User: How can a small helical binder cover a sheet where exposed hydrophobic side chains lie beside polar ones, bordered by positively charged loops? The target is small ribosomal subunit protein uS11c from Cyanidium caldarium.

Target sequence: MLKQSKKSSKKLKKSVIDGLIIINSTFNNTIVTATDCYGKVIAWASGGTEGFKGAKKGTPFAAQSATEKLIKALLEQGTQRIHISVSGPGPGRETSIRSFQTSGLQIISIKDITSVPFNGCRPPKKRRI

Starting 63-residue minibinder: GKLAEFMERRQEVVDEFRPRMTVDELIYFMSRGITEFMKGEDDPDPAAAIAFMRREMEAYLNQ

Here is the predicted structure of the unmutated complex.
Amino acid sequence: MLKQSKKSSKKLKKSVIDGLIIINSTFNNTIVTATDCYGKVIAWASGGTEGFKGAKKGTPFAAQSATEKLIKALLEQGTQRIHISVSGPGPGRETSIRSFQTSGLQIISIKDITSVPFNGCRPPKKRRI
Amino acid sequence: GKLAEFMERRQEVVDEFRPRMTVDELIYFMSRGITEFMKGEDDPDPAAAIAFMRREMEAYLNQ
Repeated sequence: MLKQSKKSSKKLKKSVIDGLIIINSTFNNTIVTATDCYGKVIAWASGGTEGFKGAKKGTPFAAQSATEKLIKALLEQGTQRIHISVSGPGPGRETSIRSFQTSGLQIISIKDITSVPFNGCRPPKKRRI
Repeated sequence: GKLAEFMERRQEVVDEFRPRMTVDELIYFMSRGITEFMKGEDDPDPAAAIAFMRREMEAYLNQ
């Protein structure tokens, strides 16, 4: 007797179940990239690709438009979970994150990679003589 | 335009390095590359940004 059956309507093809998102935001543009769990880029969008020009590319509105295009591509690929990496101080970063939050995709993590190089491969403390 | 050229070239580099890096490392270097590209604002140089990213990735792997 199964008191709980796992409903697996998973797409058993080349679906991108876990998506990795990179948000790069400046005051003049926002560029978003989606990859699969192996780091292969599946889609990207920017304020420029959504028709915004000049400084308008860096607005929250342009970031929302670019992010929504990326979300659509992710959903078409069967993506269910995402891991977000954010870089840069632009006003579009918060808007992009919020758009992902309202998309129906499950956000597993949000990581800010703006300020420091990746150094998780080396222990940074514990004395160096 | 220039962004599409950068993205196409970046994909080639990512595909080359993917067997030699973790996915987190790839994400980091992809972000570094696009940040360098964005520094060019009105006159970005896709090839220079790609060369920058490749040099950093190779230096990282050769430690």

Reply: It has to bury the hydrophobic groups while leaving the polar ones with partners. Binder helix 1 lies against target W44 and V41, and helix 2 runs from target L20 and I22 toward N24 and I31. All structures and outcomes here come from computation rather than experiment.

User: The first step makes I27Y and I34M in binder helix 2, where I27 touches target L20 and I22, and I34 touches target N24 and I31. Tell me what they do to predicted affinity.

Reply: They probably lower it, so the starting design remains the current lead. M34 keeps the same partners and Y27 hydrogen bonds to the target backbone at L20 and I21, but binder V23 loses target L20. The bulky ring may displace its neighbours.

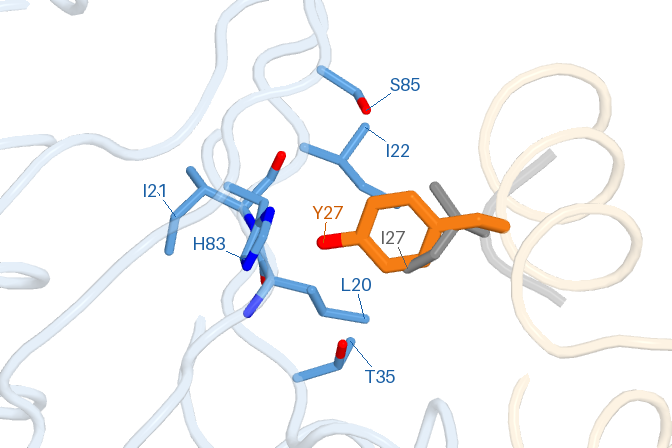
I27Y near target L20, I21 and I22, with the old side chain gray, the new one orange and target residues blue. Here and below, any dashes link polar atoms that lie close in one sampled model; the text goes by what most predictions agree on, which may be fewer bonds.

User: Can I34T alone, at that contact with target N24 and I31, be regarded as beneficial for predicted engagement?

Reply: Yes, it is beneficial and is carried forward. T34 keeps both partners, while binder T35 and the backbone of S31 gain hydrogen bonds to target N24. A subtle resettling of the helix may explain the gain.

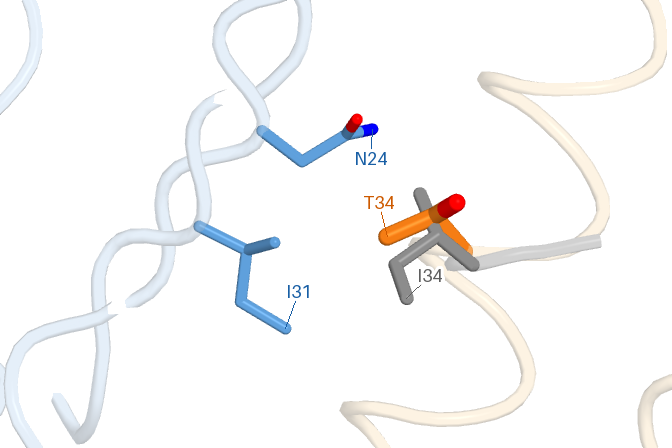
I34T beside target N24 and I31.

User: Binder D24, early in helix 2, grazes target K111 and F118. Evaluate the effect of D24E on modelled affinity.

Reply: There is no discernible effect, so D24 stays. The longer E24 rests against target F118 and C121, apparently to little advantage.

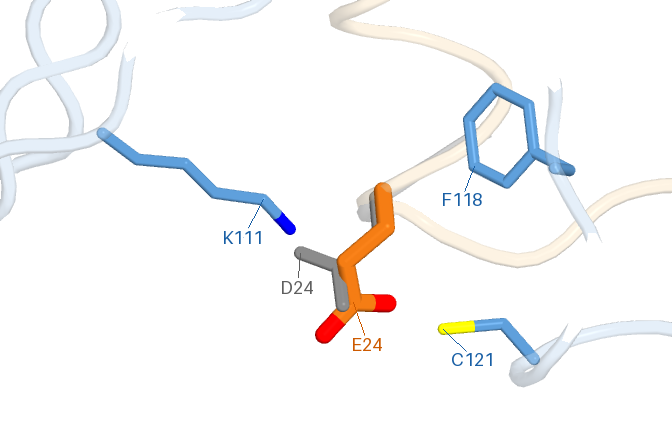
D24E with target K111, F118 and C121.

User: Tell me what D24E does to expected affinity when paired with R9Q, at a helix 1 position with no lasting target contact.

Reply: The pair leaves it about unchanged and is dropped. Q9 stays off the interface, and E24 forms a salt bridge with target K111, an attraction that surrounding water may weaken.

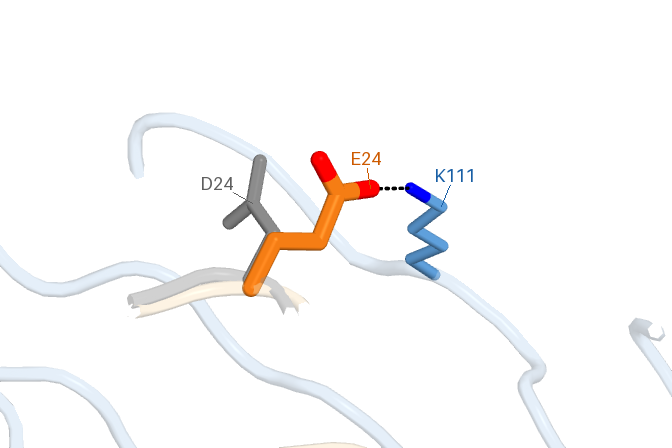
D24E beside target K111.

User: Binder M7 touches target W44, R10 hydrogen bonds to target T33, and I27 covers target L20 and I22. Can M7F, R10L and I27M be regarded as beneficial for predicted binding?

Reply: Yes, and all three enter the current lead. F7 spans target I31, T33 and W44, L10 gives up the hydrogen bond and only brushes target V41, and M27 keeps the same partners. Broader coverage of the sheet by the aromatic ring is a plausible reason, though this step isolates no mutation.

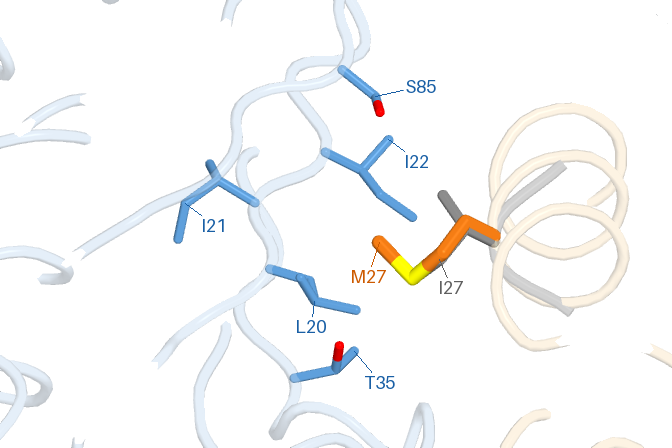
I27M near target L20, I22 and T35.

User: Evaluate V14L, R32L and E41G for computed affinity. In helix 1, V14 skims target G39; in helix 2, R32 has no regular partner; and loop residue E41 hydrogen bonds to target N28.

Reply: No effect is discernible, and none is kept. L14 and L32 make only glancing contacts, while the G41 backbone bonds to target K57, perhaps offsetting the lost bond to N28.

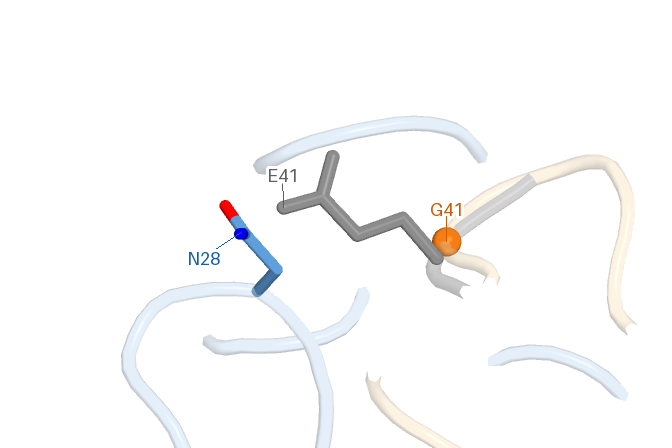
E41G beside target N28.

User: Binder L3 touches target W44, F7 covers target I31, T33 and W44, and E56 in helix 3 has no stable contact. Tell me what L3M, F7H and E56V do to predicted affinity.

Reply: They lower it, so the current lead stands. M3 adds target I31 and T49, and V56 grazes target F118. H7 hydrogen bonds to target T33 but loses I31, suggesting that a polar ring is a poor substitute for hydrophobic cover.

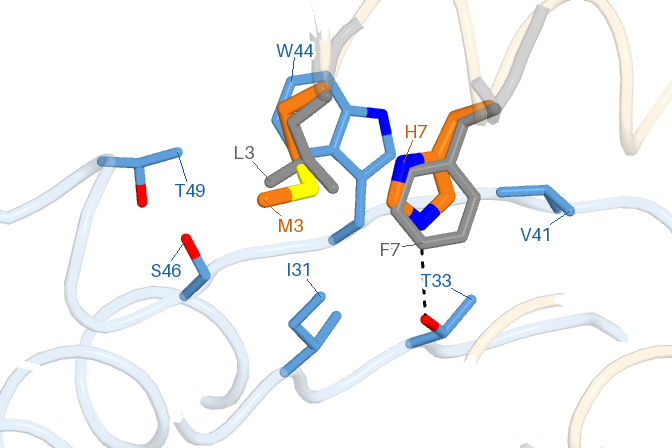
F7H and L3M around target I31, T33, W44 and T49.

User: Can A4G, F7K and R32F be expected to benefit engagement? Binder A4 and F7 both lean on target W44, while R32 lacks a steady partner.

Reply: No, they are predicted to be strongly detrimental and are discarded. G4 hardly reaches target W44, K7 bonds to target T33 but loses I31, and F32 finds no partner. Placing a charge on this hydrophobic patch is likely costly, and glycine may also loosen the helix.

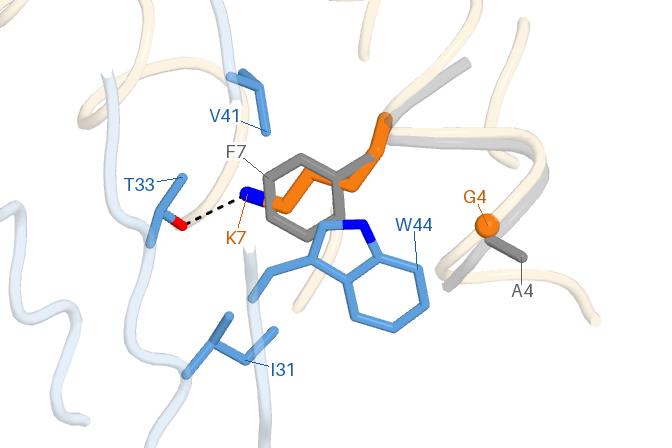
F7K and A4G near target I31, T33 and W44.

User: In the current lead, D24 forms a salt bridge with target K111, and M27 touches target L20 and I22. Evaluate D24E with M27I.

Reply: Predicted affinity increases slightly, and both are carried forward, restoring the original isoleucine. Each residue keeps its partners, while binder Y60 gains target R122 and binder M30 loses target T35 and G39. These contacts do not clearly explain the small gain.

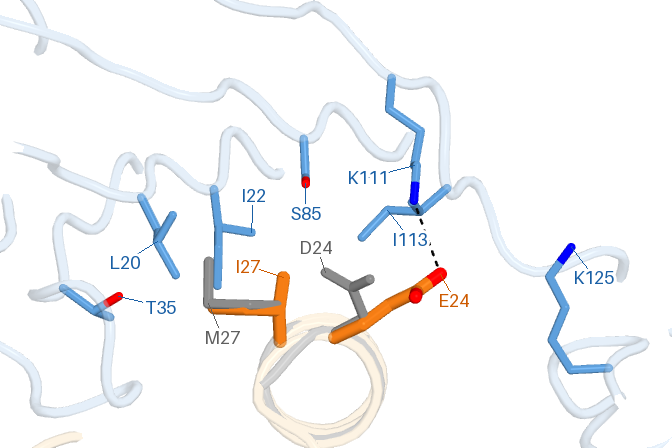
M27I and D24E with target L20, I22 and K111.

User: Binder A4 touches target W44, R18 in helix 1 bonds to the backbone of target Y38, and Y60 in helix 3 meets target R122. Tell me what A4Y, R18L and Y60F do to modelled affinity.

Reply: They lower it and are set aside. Y4 still meets target W44 and F60 adds target F118, but L18 loses the hydrogen bond. Binder M30 also leaves target I22, and binder D42 loses its salt bridge to target K57, so a wider shift in fit may be responsible.

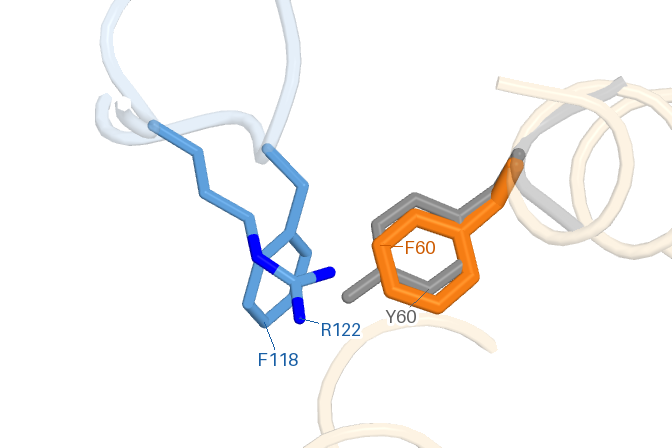
Y60F near target F118 and R122.

User: T35 in helix 2 hydrogen bonds to target N24. Can T35S be regarded as beneficial for predicted engagement?

Reply: No, it is inconsequential, and T35 stays. Serine makes the same bond, which suggests that threonine's methyl group contributes little.

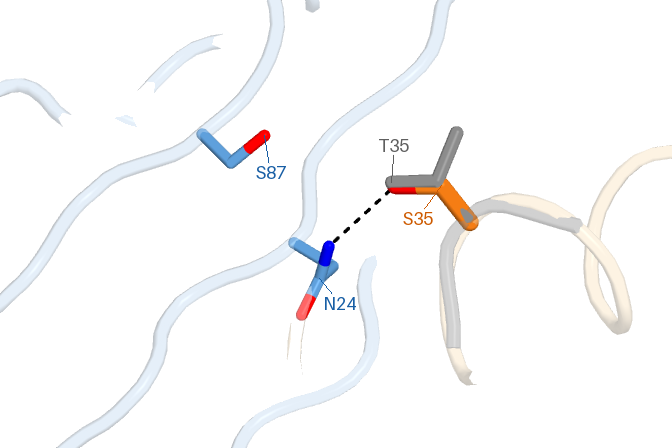
T35S with target N24 and S87.

User: Binder T34 sits against target N24 and I31. Evaluate the effect of T34L on computed affinity.

Reply: There is no discernible effect, so T34 remains. Leucine touches the same pair, implying that threonine's earlier advantage over isoleucine need not come from its hydroxyl or its small size.

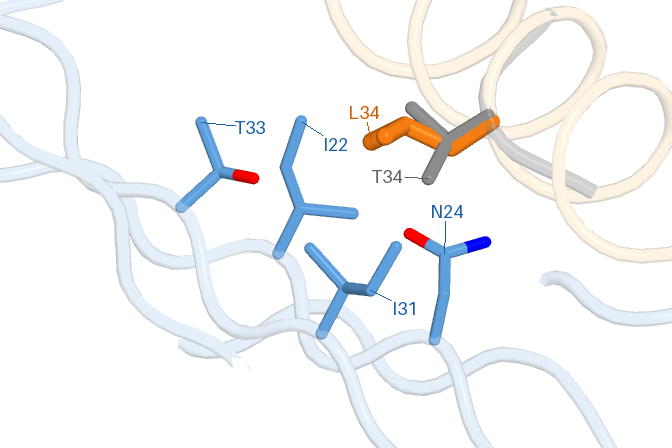
T34L beside target N24 and I31.

User: Binder F7 covers target I31, T33 and W44, and Q11 touches target K40 and bonds to the V41 backbone. M38 in helix 2 nestles among target N24 to T26 and N29 to I31. Tell me what F7L, Q11E and M38L do to expected affinity.

Reply: They lower it greatly, and the current lead holds. E11 gains a salt bridge with target K40, but L7 retains only target W44, and L38 loses target S25 and T30. Thinner packing at both positions may outweigh the new charge pair.

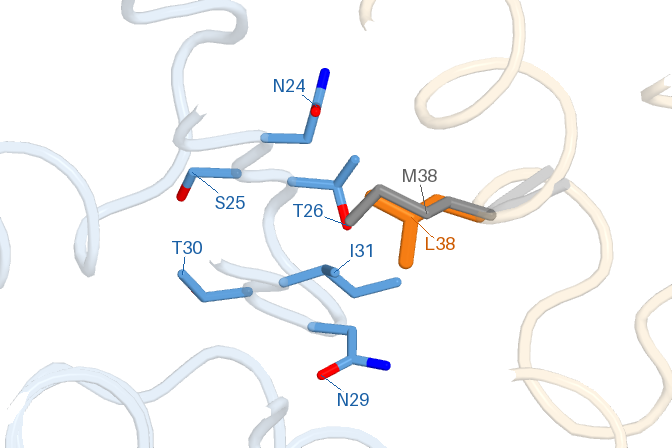
M38L among target N24, S25, T26, N29, T30 and I31.

User: Can Q11I, T34L and M38H be regarded as beneficial for modelled binding? They alter that same contact with target K40 and V41, and two binder residues over target N24 and I31.

Reply: No, they are detrimental and are not kept. L34 retains its partners, but I11 cannot bond to the target V41 backbone. H38 bonds to target N24 and T26, while binder S31 loses a bond to N24. The new bonds may not repay those broken.

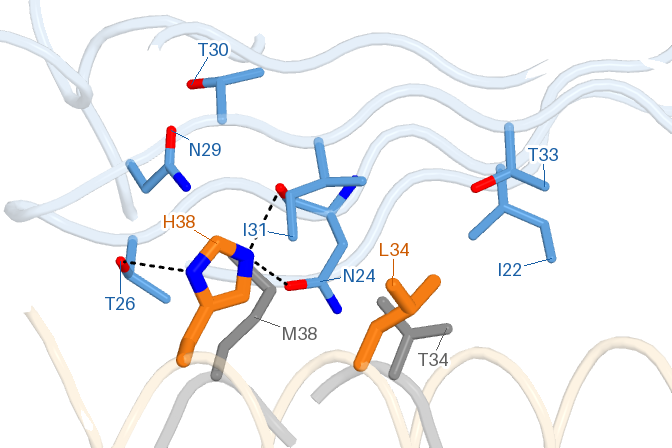
M38H and T34L around target N24, T26 and I31.

User: Binder R18 donates a hydrogen bond to the backbone of target Y38. Evaluate R18D.

Reply: Predicted affinity shows no discernible change, and R18 stays. D18 only skims target Y38, so neither that bond nor the positive charge seems essential.

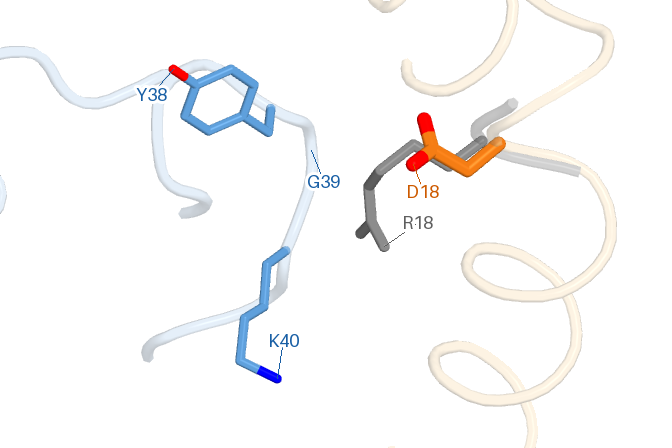
R18D near target Y38, G39 and K40.

User: Tell me what F7M and T35A do to computed affinity, given that F7 spans target I31, T33 and W44, and T35 bonds to target N24.

Reply: They leave it essentially unchanged and are not adopted. A35 loses the bond, which appears dispensable here. M7 keeps target T33 and W44, and binder L3 picks up target I31, perhaps compensating for the missing ring.

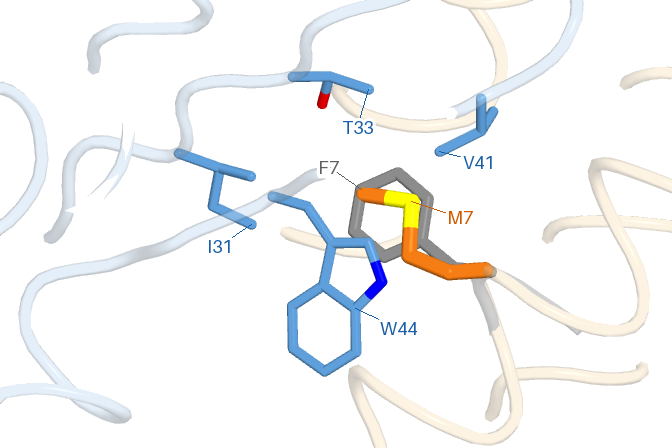
F7M with target I31, T33 and W44.

User: Binder Q11 meets target K40 and V41, L26 in helix 2 brushes target Y38, and the terminal Q63 touches target R122. Can Q11E, L26M and Q63D be regarded as beneficial for predicted engagement?

Reply: No, they are detrimental, so the current lead is retained. E11 keeps the bond to target V41 but makes no salt bridge with K40, and M26 remains marginal. Binder D63 and Y60 both lose target R122. The added charges may cost solvation without finding partners.

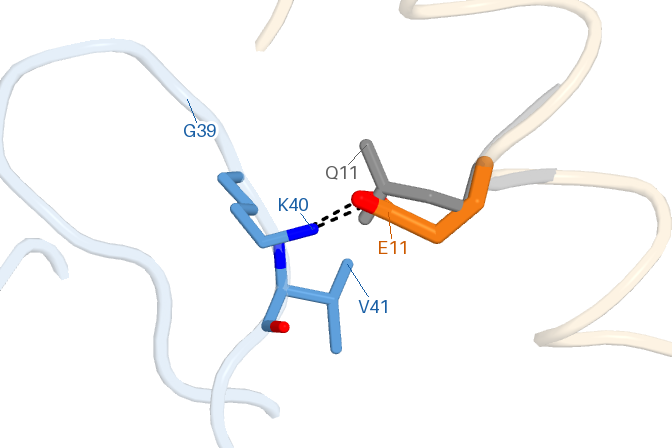
Q11E beside target G39, K40 and V41.

User: Which design comes out best overall?

Reply: The one carrying M7F, R10L, D24E and I34T. It is predicted to bind far better than the start, with a confidently modelled interface.

Final sequence: GKLAEFFERLQEVVDEFRPRMTVEELIYFMSRGTTEFMKGEDDPDPAAAIAFMRREMEAYLNQ

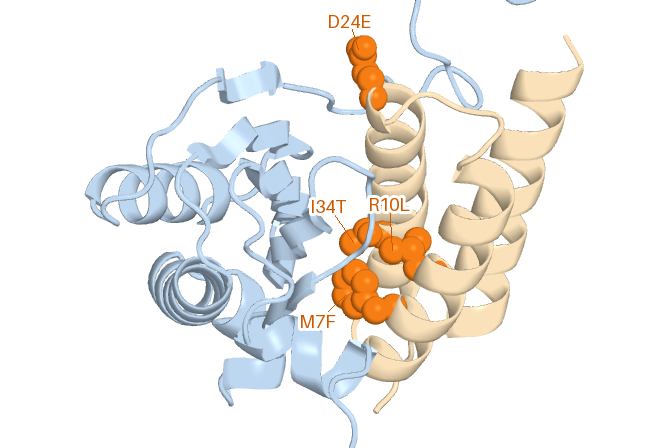
The whole final complex, with the target pale blue, the binder pale orange and side chains that differ from the start as orange spheres.

User: What does this target want from a binder?

Reply: The predictions favor hydrophobic cover of the sheet: phenylalanine or methionine at binder position 7 over target T33 and W44, isoleucine or methionine at 27 over target L20 and I22, and flexible methionine at 38 around target T26 and I31. At binder position 34, threonine does better than isoleucine, and leucine about matches threonine.

Around that core, the favored design has S31 bonding to target N24, Q11 bonding to the target V41 backbone, and E24 pairing with target K111. Binder positions 18 and 35 tolerate losing their hydrogen bonds.

The predictions disfavor combinations containing histidine, lysine or leucine at binder position 7, leucine or histidine at 38, glutamate or isoleucine at 11, glycine or tyrosine at 4, and probably tyrosine at 27. Each appears only alongside other mutations, so individual blame is uncertain, but the pattern argues against giving up close packing merely to add a polar contact.